Mutating a nanobody against a bacterial GIY-YIG domain protein

The nanobody covers a surface of its target, a bacterial GIY-YIG domain-containing protein, made up of one face of a helix, a neighboring strand and a patch near the C-terminus. Charged and hydrophobic side chains lie side by side across it.

Target: MAYTVYVLKDELKNTYTGYTSDLERRIWEHNNKITRSTRKGKNWKVVYTKEFEIKSEALKYEQFLKSGKGRELLKSWGVV

Starting nanobody: QVQLQESGGGTVQPGGSLKLSCSAAPEPSSFIRAMGWFRQAPGQEREFVAGIKWKDGSTYYADSVKGRFTISRDNAMNAVYLQMNSVKAEDTAVYYCAAIIVHPGGRRPIIEAYWGQGTQVTVSS

Predicted complex (target, then binder):
């Protein structure tokens, strides 16, 4: 089973980083205001994904992207 | 933008059947990643009903409709269908087609969710 680390961006330039084993369902959940952490955002788009076969590797990468260095990397890629 | 067109809504008696259809018209450089159905009854939040992934055709359903509803697709027509069997009063709702579309971005693709205008299904006792 694949695990996807993803970054969302809404129309107000807010961002959210997460991971999931079911990206399609997660995208619909975020845009239906079901997920608490993104409930206040509007029109969330996925602007970055990376897939992993191993859950612990996805979690480590998610934590990296949430760090200051991870955010700088996303900025240099034009993601955020 | 991406246009979603639903059809097939109407009135049906409890225990009856109805089939909903939806087609997507993505822009030429974009493609469908998944399609599905949501529904919203008066005074309630929109809830997931069923989805199908475009890559491998795998399907998934809300517990409330498992065994009664079947989602299917036609790749050539960019279309998704919801066969509703053994309908109950609680299935009364506006049914929305939903799509997840991948767009070419600048440096990376952008993935967005799209919603149709909705089609009314009424289960009358």
């Amino acid at each position: 089973m694949a695990y996807t680390v993803y970054v969302l961006k809404d129309e107000l330039k807010n961002t959210y980083t997460g991971y999931t084993s079911d990206l399609e369902r997660r995208i619909w959940e975020h845009n239906n205001k079901i997920t608490r952490s993104t409930r206040k955002g509007k029109n969330w788009k996925v602007v970055y994904t990376k897939e992993f076969e191993i859950k612990s590797e996805a979690l480590k990468y998610e934590q990296f992207l949430k760090s200051g260095k991870g955010r700088e990397l996303l900025k240099s890629w034009g993601v955020v | 933008q991406v246009q979603l067109q639903e059809s097939g809504g109407g009135t049906v008696q409890p225990g009856g059947s109805l089939k909903l259809s939806c087609s997507a018209a993505p822009e030429p450089s974009s493609f469908i990643r998944a399609m599905g159905w949501f529904r919203q009854a008066p005074g309630q939040e929109r809830e997931f009903v069923a989805g199908i992934k475009w890559k491998d055709g795998s399907t998934y359903y809300a517990d409330s409709v498992k065994g009664r509803f079947t989602i299917s697709r036609d790749n050539a027509m960019n279309a998704v269908y919801l066969q509703m069997n053994s309908v109950k009063a609680e299935d009364t709702a506006v049914y929305y087609c939903a799509a997840i579309i991948v767009h070419p971005g600048g440096r990376r693709p952008i993935i967005e969710a799209y919603w149709g205008q909705g089609t009314q299904v009424t289960v009358s006792s």

The structures and binding outcomes here are in silico predictions from a model of the interface, not measurements. Residues are numbered sequentially along each chain, not by an antibody scheme. Each variant is made from and compared with the current lead, the best design so far, which at first is the starting nanobody.

1. Variant Arg33Asn, set against the target, shows a large predicted loss in affinity. In the lead, Arg33 of CDR1 lies against Glu24 on the target helix and forms a salt bridge with it. Asparagine is shorter and uncharged, so it cannot make that ion pair, a likely reason why the model no longer places the binder reliably. Arg33 stays.

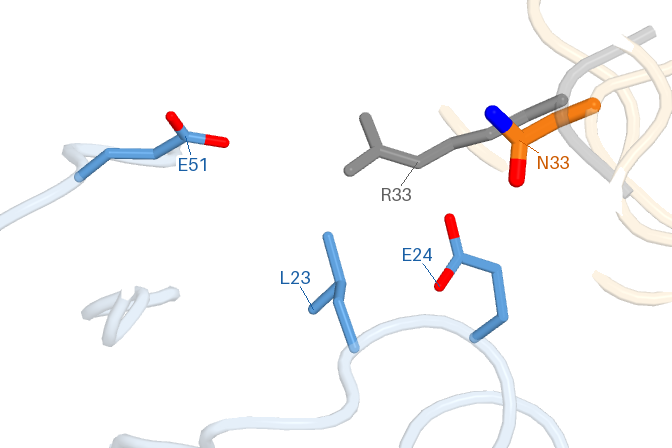
Arg33Asn near target Leu23, Glu24 and Glu51, with the old side chain gray, the new one orange and target residues blue. Here and below, any dashes link polar atoms that lie close in one sampled model; a bond that most other predictions lack is treated as absent in the text.

2. Modelling Ala99Pro/Arg108Ala suggests much poorer binding. Both positions are in CDR3, where Ala99 only grazes target Trp28 and Arg108 rests against target Tyr48 and Trp77. The variant has no dependable bound structure. Proline restricts the backbone and removes its amide hydrogen, while alanine gives up most of arginine's contact surface, but their effects cannot be separated here. Neither is kept.

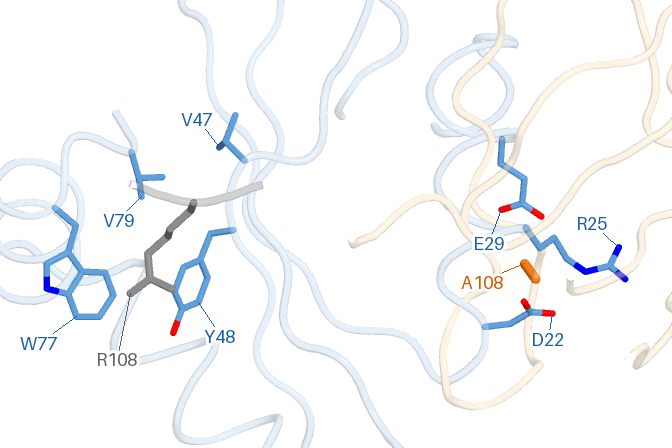
Arg108Ala, overlaid on the lead's pose, with target residues including Val47, Tyr48 and Trp77.

3. Per the model, binding after Tyr60Arg moves neither up nor down appreciably. Tyr60 in CDR2 lies against target Arg25 and Trp28, whereas arginine turns to target Asp22 and forms a salt bridge. The binder's Lys53 loses its own bridge to Asp22, and its Ala99 gains a backbone hydrogen bond to target Trp28. One ion pair replaces another, so gains and losses plausibly cancel. The lead is unchanged.

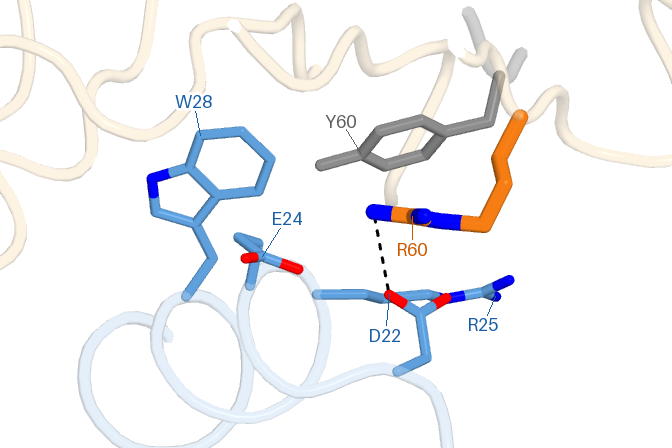
Tyr60Arg with target Asp22, Glu24, Arg25 and Trp28.

4. As a result of Arg33Met/Lys53Phe, predicted affinity decreases sharply. In the lead, Arg33 pairs with target Glu24, and Lys53 in CDR2 pairs with both Glu24 and Asp22. Two hydrophobic replacements leave these acids without their positive partners, which may be why no convincing complex emerges. The share due to each mutation is unknown, and both are dropped.

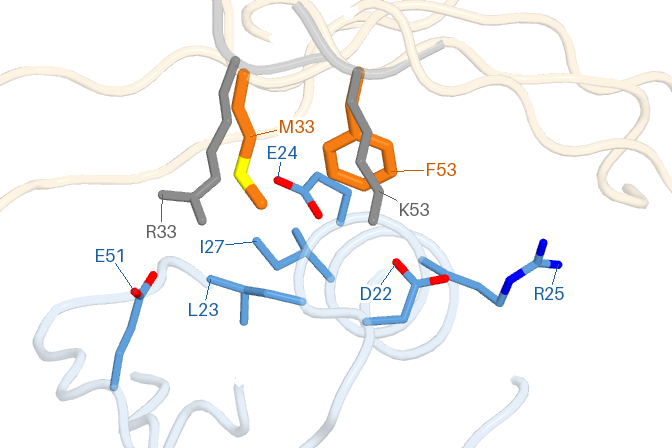
Arg33Met/Lys53Phe, overlaid on the lead's pose, with target residues including Asp22, Glu24 and Arg25.

5. For Gly36Thr/Tyr60His, the computed verdict is strongly unfavorable. Gly36 in CDR1 sits at the very edge of contact with target Trp28, and Tyr60 touches that same ring and target Arg25. The model cannot settle on a binding mode for the variant. Since position 60 tolerates arginine, crowding by the branched threonine is a reasonable suspect, though histidine is not cleared. The lead stands.

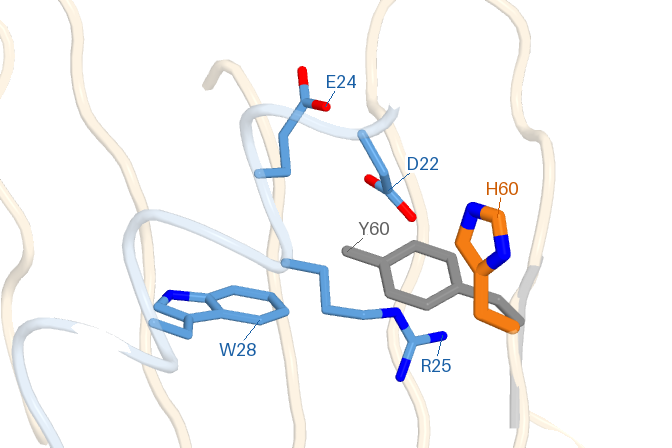
Tyr60His, overlaid on the lead's pose, with target Asp22, Glu24, Arg25 and Trp28.

6. Next comes Arg108Ser, and relative to the current lead, predicted binding improves. Serine keeps the contact with target Tyr48 and gives up the one with Trp77. Lost contact does not explain a gain, although a small polar residue may be easier to accommodate here than a long charged one. The result also casts suspicion on the proline in variant 2, since position 108 can do without a large side chain. Arg108Ser becomes the lead.

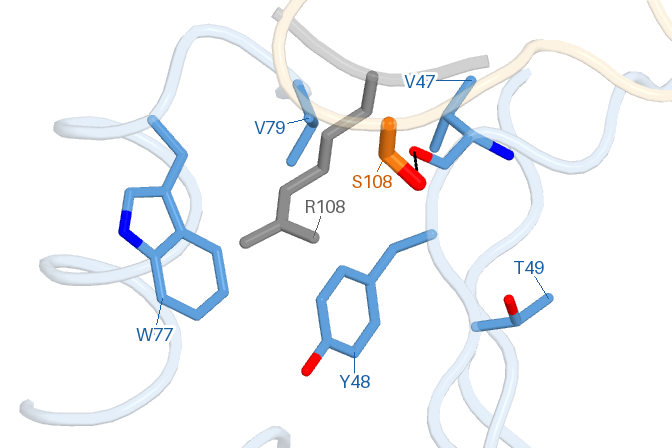
Arg108Ser with target Val47, Tyr48, Thr49, Trp77 and Val79.

7. Variant Pro109Ser shows essentially no change in predicted affinity. Proline and serine at this CDR3 position both just brush Val46 and Val47 on the target strand. The binder's framework Arg46 picks up a hydrogen bond to target Asn32, with no evident net benefit. This peripheral position seems not to need proline's rigidity, but the lead keeps Pro109.

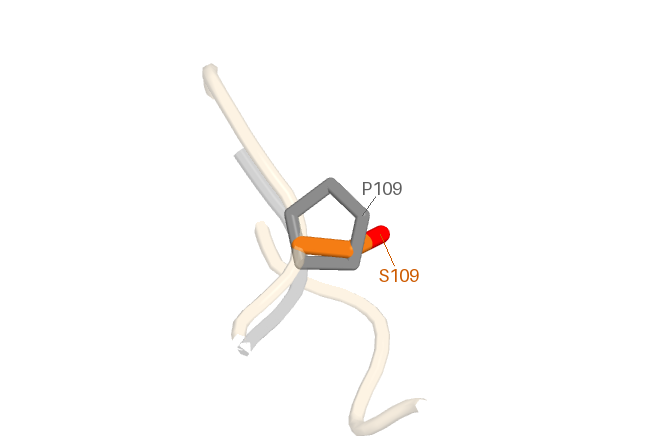
Pro109Ser, with no target residue close enough to be drawn.

8. Modelling Arg33Asn/Arg107Glu points to far poorer binding. The lead's Arg33 salt bridge to target Glu24 becomes impossible, and the charge is reversed at CDR3 residue 107, which leans on target Trp77. No trustworthy complex is predicted. Arg33Asn alone was enough for such a result in variant 1, so little can be learned about Glu107. Both mutations are discarded.

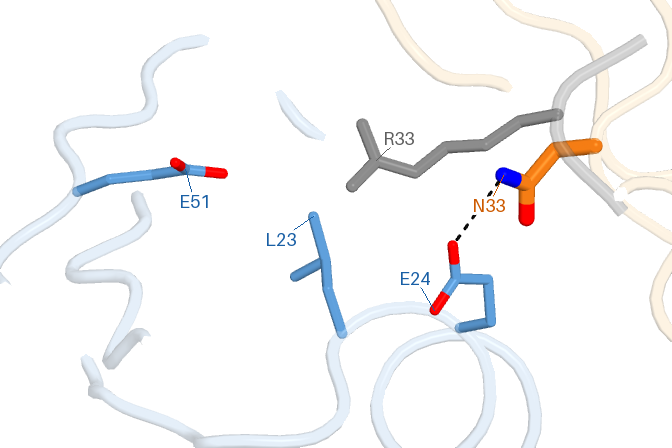
Arg33Asn with target Leu23, Glu24 and Glu51.

9. In the model, binding after Arg107Leu/Ile110Phe moves downward. Leucine has no consistent contact with the target where arginine met Trp77. Ile110 in CDR3 spans target Lys45 and Val47, but phenylalanine touches only Lys45, and the binder's Glu112 loses its salt bridge to that lysine. Either mutation could be responsible, so the pair shows only that more hydrophobic bulk is no guarantee of a better fit. Neither is carried forward.

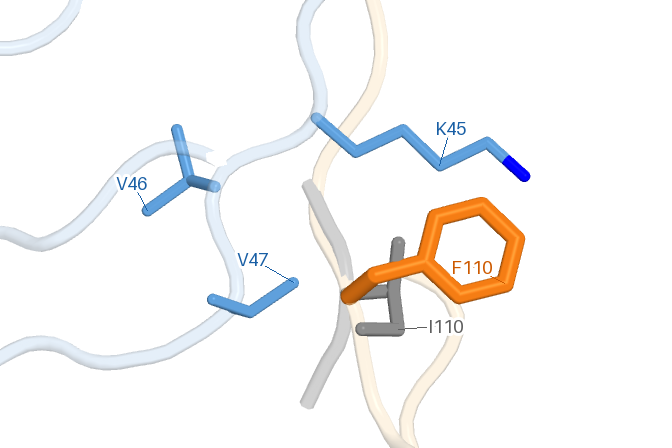
Ile110Phe with target Lys45, Val46 and Val47.

10. With Ile110Val/Glu112Gln, predicted affinity holds about level. The shorter valine keeps target Lys45 but loses Val47, and glutamine still lies along Lys45 without forming a salt bridge. Those two interactions therefore appear dispensable, as ion pairs exposed to water often are. Variant 9 lost them too, which suggests its decline came from losing target Trp77 or from phenylalanine's bulk. The lead remains as it was.

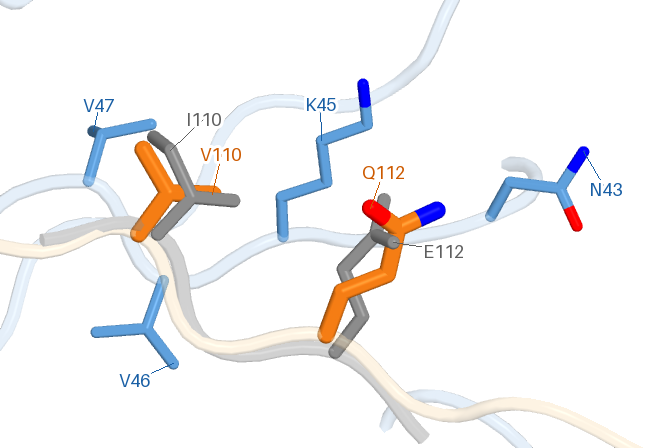
Ile110Val/Glu112Gln with target Asn43, Lys45, Val46 and Val47.

11. Looking at Ile100Val, the predicted effect on binding is unfavorable. Ile100 in CDR3 fits against Glu24, Ile27 and Trp28 on the target helix. Valine, one carbon smaller, reaches only Trp28. It probably leaves a gap in the hydrophobic middle of the interface, where trimming costs more than it appeared to at position 110. The mutation is not kept.

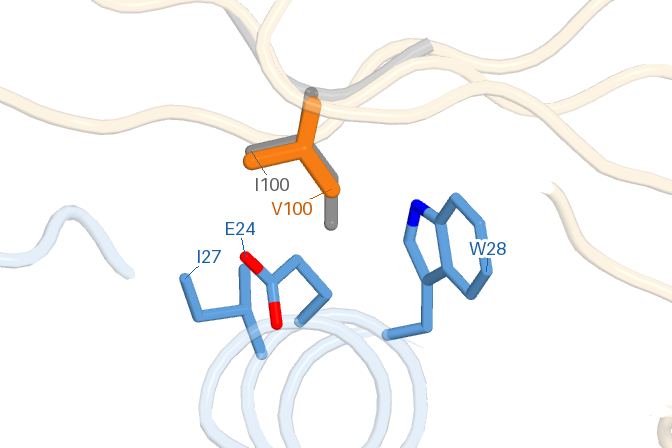
Ile100Val with target Glu24, Ile27 and Trp28.

12. With Ile100Leu, modelled binding improves over the current lead. Leucine touches the same target residues as isoleucine, Glu24, Ile27 and Trp28, and the binder's Arg46 gains a hydrogen bond to target Asn32. That bond also appeared in variant 7 without benefit, so shape is the likelier explanation: leucine has the same volume but branches farther from the backbone, and may fill the space more comfortably. Leu100 joins Ser108 in the lead.

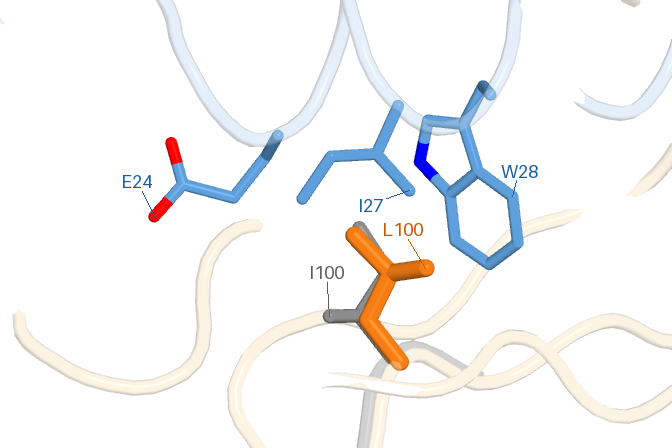
Ile100Leu with target Glu24, Ile27 and Trp28.

13. Variant Arg107Lys brings no real change in computed affinity. Lysine rests against target Trp77 as arginine does. Both offer a long aliphatic stem and a positive tip, features that suit a tryptophan ring, so the guanidinium group itself seems unnecessary. The lead retains Arg107.

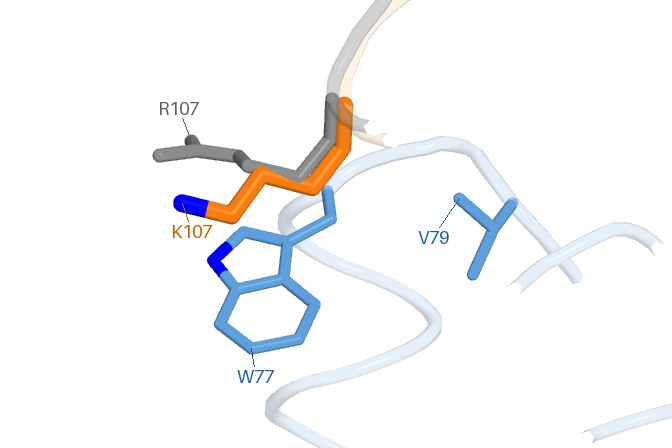
Arg107Lys with target Trp77 and Val79.

14. Modelling Arg33Gly suggests poorer binding. With no side chain, position 33 loses both its close contact and its salt bridge with target Glu24, and makes no lasting contact in their place. The decline is milder than with asparagine, though the lead has changed since then. Every variant that removes Arg33 has fared worse, consistent with Glu24 favoring a long, positive partner. Arg33 is retained.

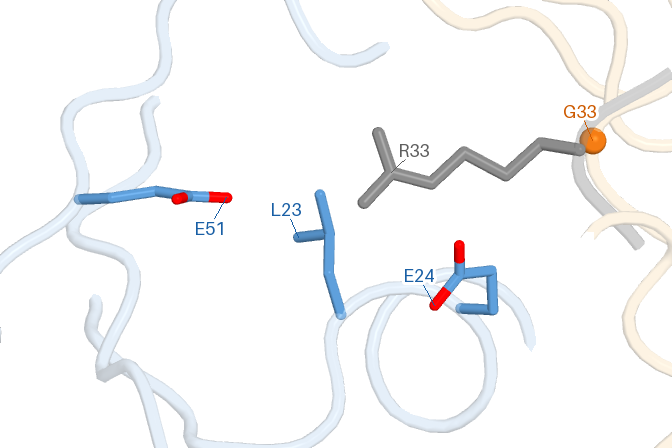
Arg33Gly with target Leu23, Glu24 and Glu51.

15. According to the model, binding after Ile111Trp shifts downward. Ile111 in CDR3 nestles against target Ile27 and Val46 and makes a backbone-to-backbone hydrogen bond with Val46. Tryptophan preserves both interactions with Val46, but trades Ile27 for target Leu23 and Glu24. The large ring presumably fits less well between helix and strand, even though it touches new residues. The lead keeps Ile111.

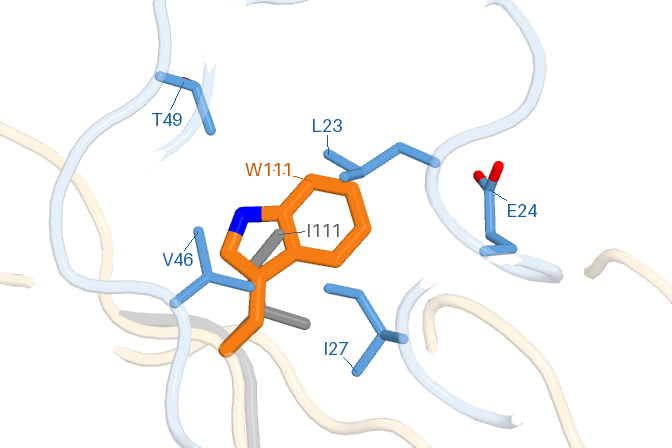
Ile111Trp with target Leu23, Glu24, Ile27, Val46 and Thr49.

16. As a result of Tyr60Phe/Gly106Thr, predicted affinity increases. In the current lead, Tyr60 touches target Arg25 and hydrogen-bonds to Trp28; phenylalanine, lacking the hydroxyl, lies against both. In CDR3, Thr106 lightly grazes target Trp77 and Gly78, where glycine had no stable contact. The binder's Phe48 also gains contact with target Arg25, and its Ala99 a backbone hydrogen bond to Trp28. A closer fit around the helix may explain the gain, but neither mutation can be credited alone. Both enter the lead.

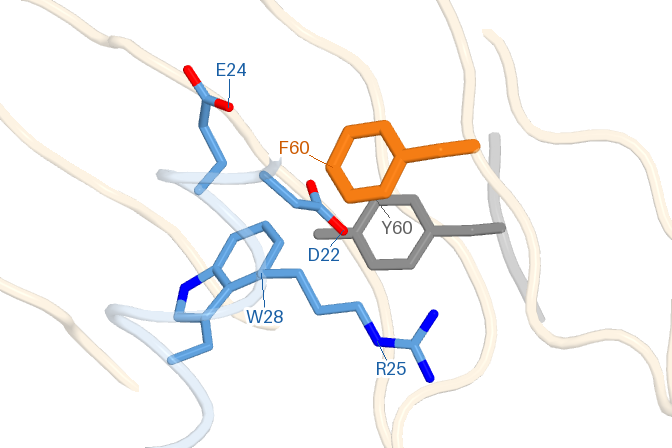
Tyr60Phe with target Asp22, Glu24, Arg25 and Trp28.

17. Looking at Leu100Arg, the computed verdict is heavily unfavorable. Leu100 fills the space against target Glu24, Ile27 and Trp28, and with arginine there the model finds no reliable way to seat the binder. Although Glu24 is close by, burying a long charged side chain against Ile27 and Trp28 probably costs more than any ion pair could repay. Leu100 stays.

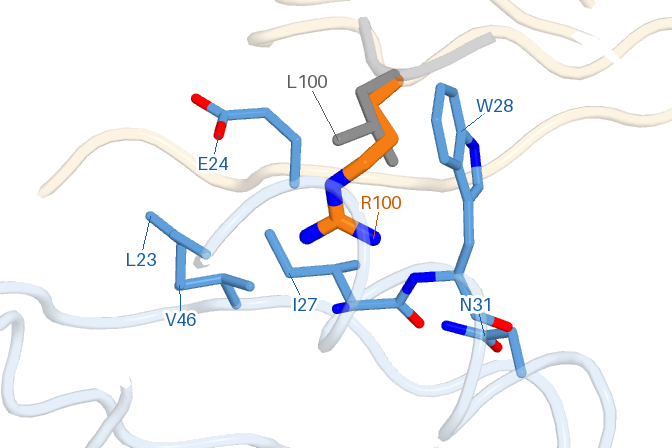
Leu100Arg, overlaid on the lead's pose, with target residues including Glu24, Ile27 and Trp28.

The best design overall is variant 16, which carries Tyr60Phe/Ile100Leu/Gly106Thr/Arg108Ser. It is predicted to bind far better than the starting nanobody, and its interface is modelled with confidence.

Final nanobody: QVQLQESGGGTVQPGGSLKLSCSAAPEPSSFIRAMGWFRQAPGQEREFVAGIKWKDGSTFYADSVKGRFTISRDNAMNAVYLQMNSVKAEDTAVYYCAALIVHPGTRSPIIEAYWGQGTQVTVSS

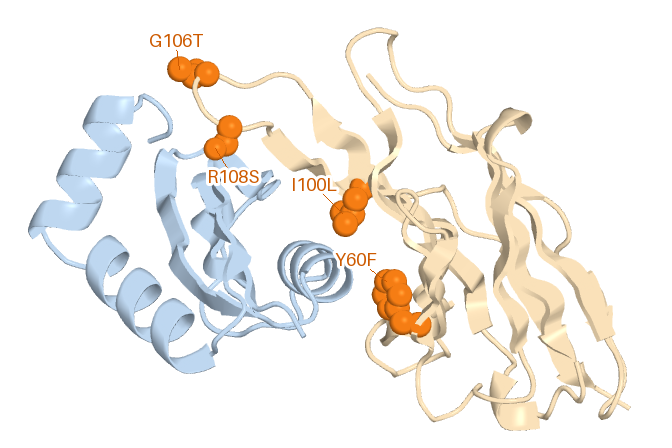
The whole final complex, with the target pale blue, the binder pale orange and the side chains that differ from the start as orange spheres.

Against this target, the predictions favor close hydrophobic cover of Trp28 and Ile27, flanked by positive charge facing Glu24. At binder position 100, leucine does best, ahead of isoleucine, while valine seems too small and arginine is strongly disfavored. The binder's Phe38, Phe48, Phe60 and Trp115 complete the cover of target Trp28, although of these only position 60 was varied. Arg33 is favored opposite target Glu24, alongside Lys53, which was never changed on its own.

Along the target strand, the predictions favor isoleucine over tryptophan at binder position 111, whose backbone bonds to target Val46; positions 109, 110 and 112 tolerate modest changes. Near the target's C-terminus, arginine or lysine at binder position 107 suits Trp77, and serine is preferred to arginine at 108. Thr106 is supported only in combination with Phe60. The changes to avoid are removing the positive charge at 33, shrinking or charging 100, and adding bulk at 111. Proline at 99 and threonine at 36, both beside target Trp28, also deserve caution, though each was tried only as part of a pair.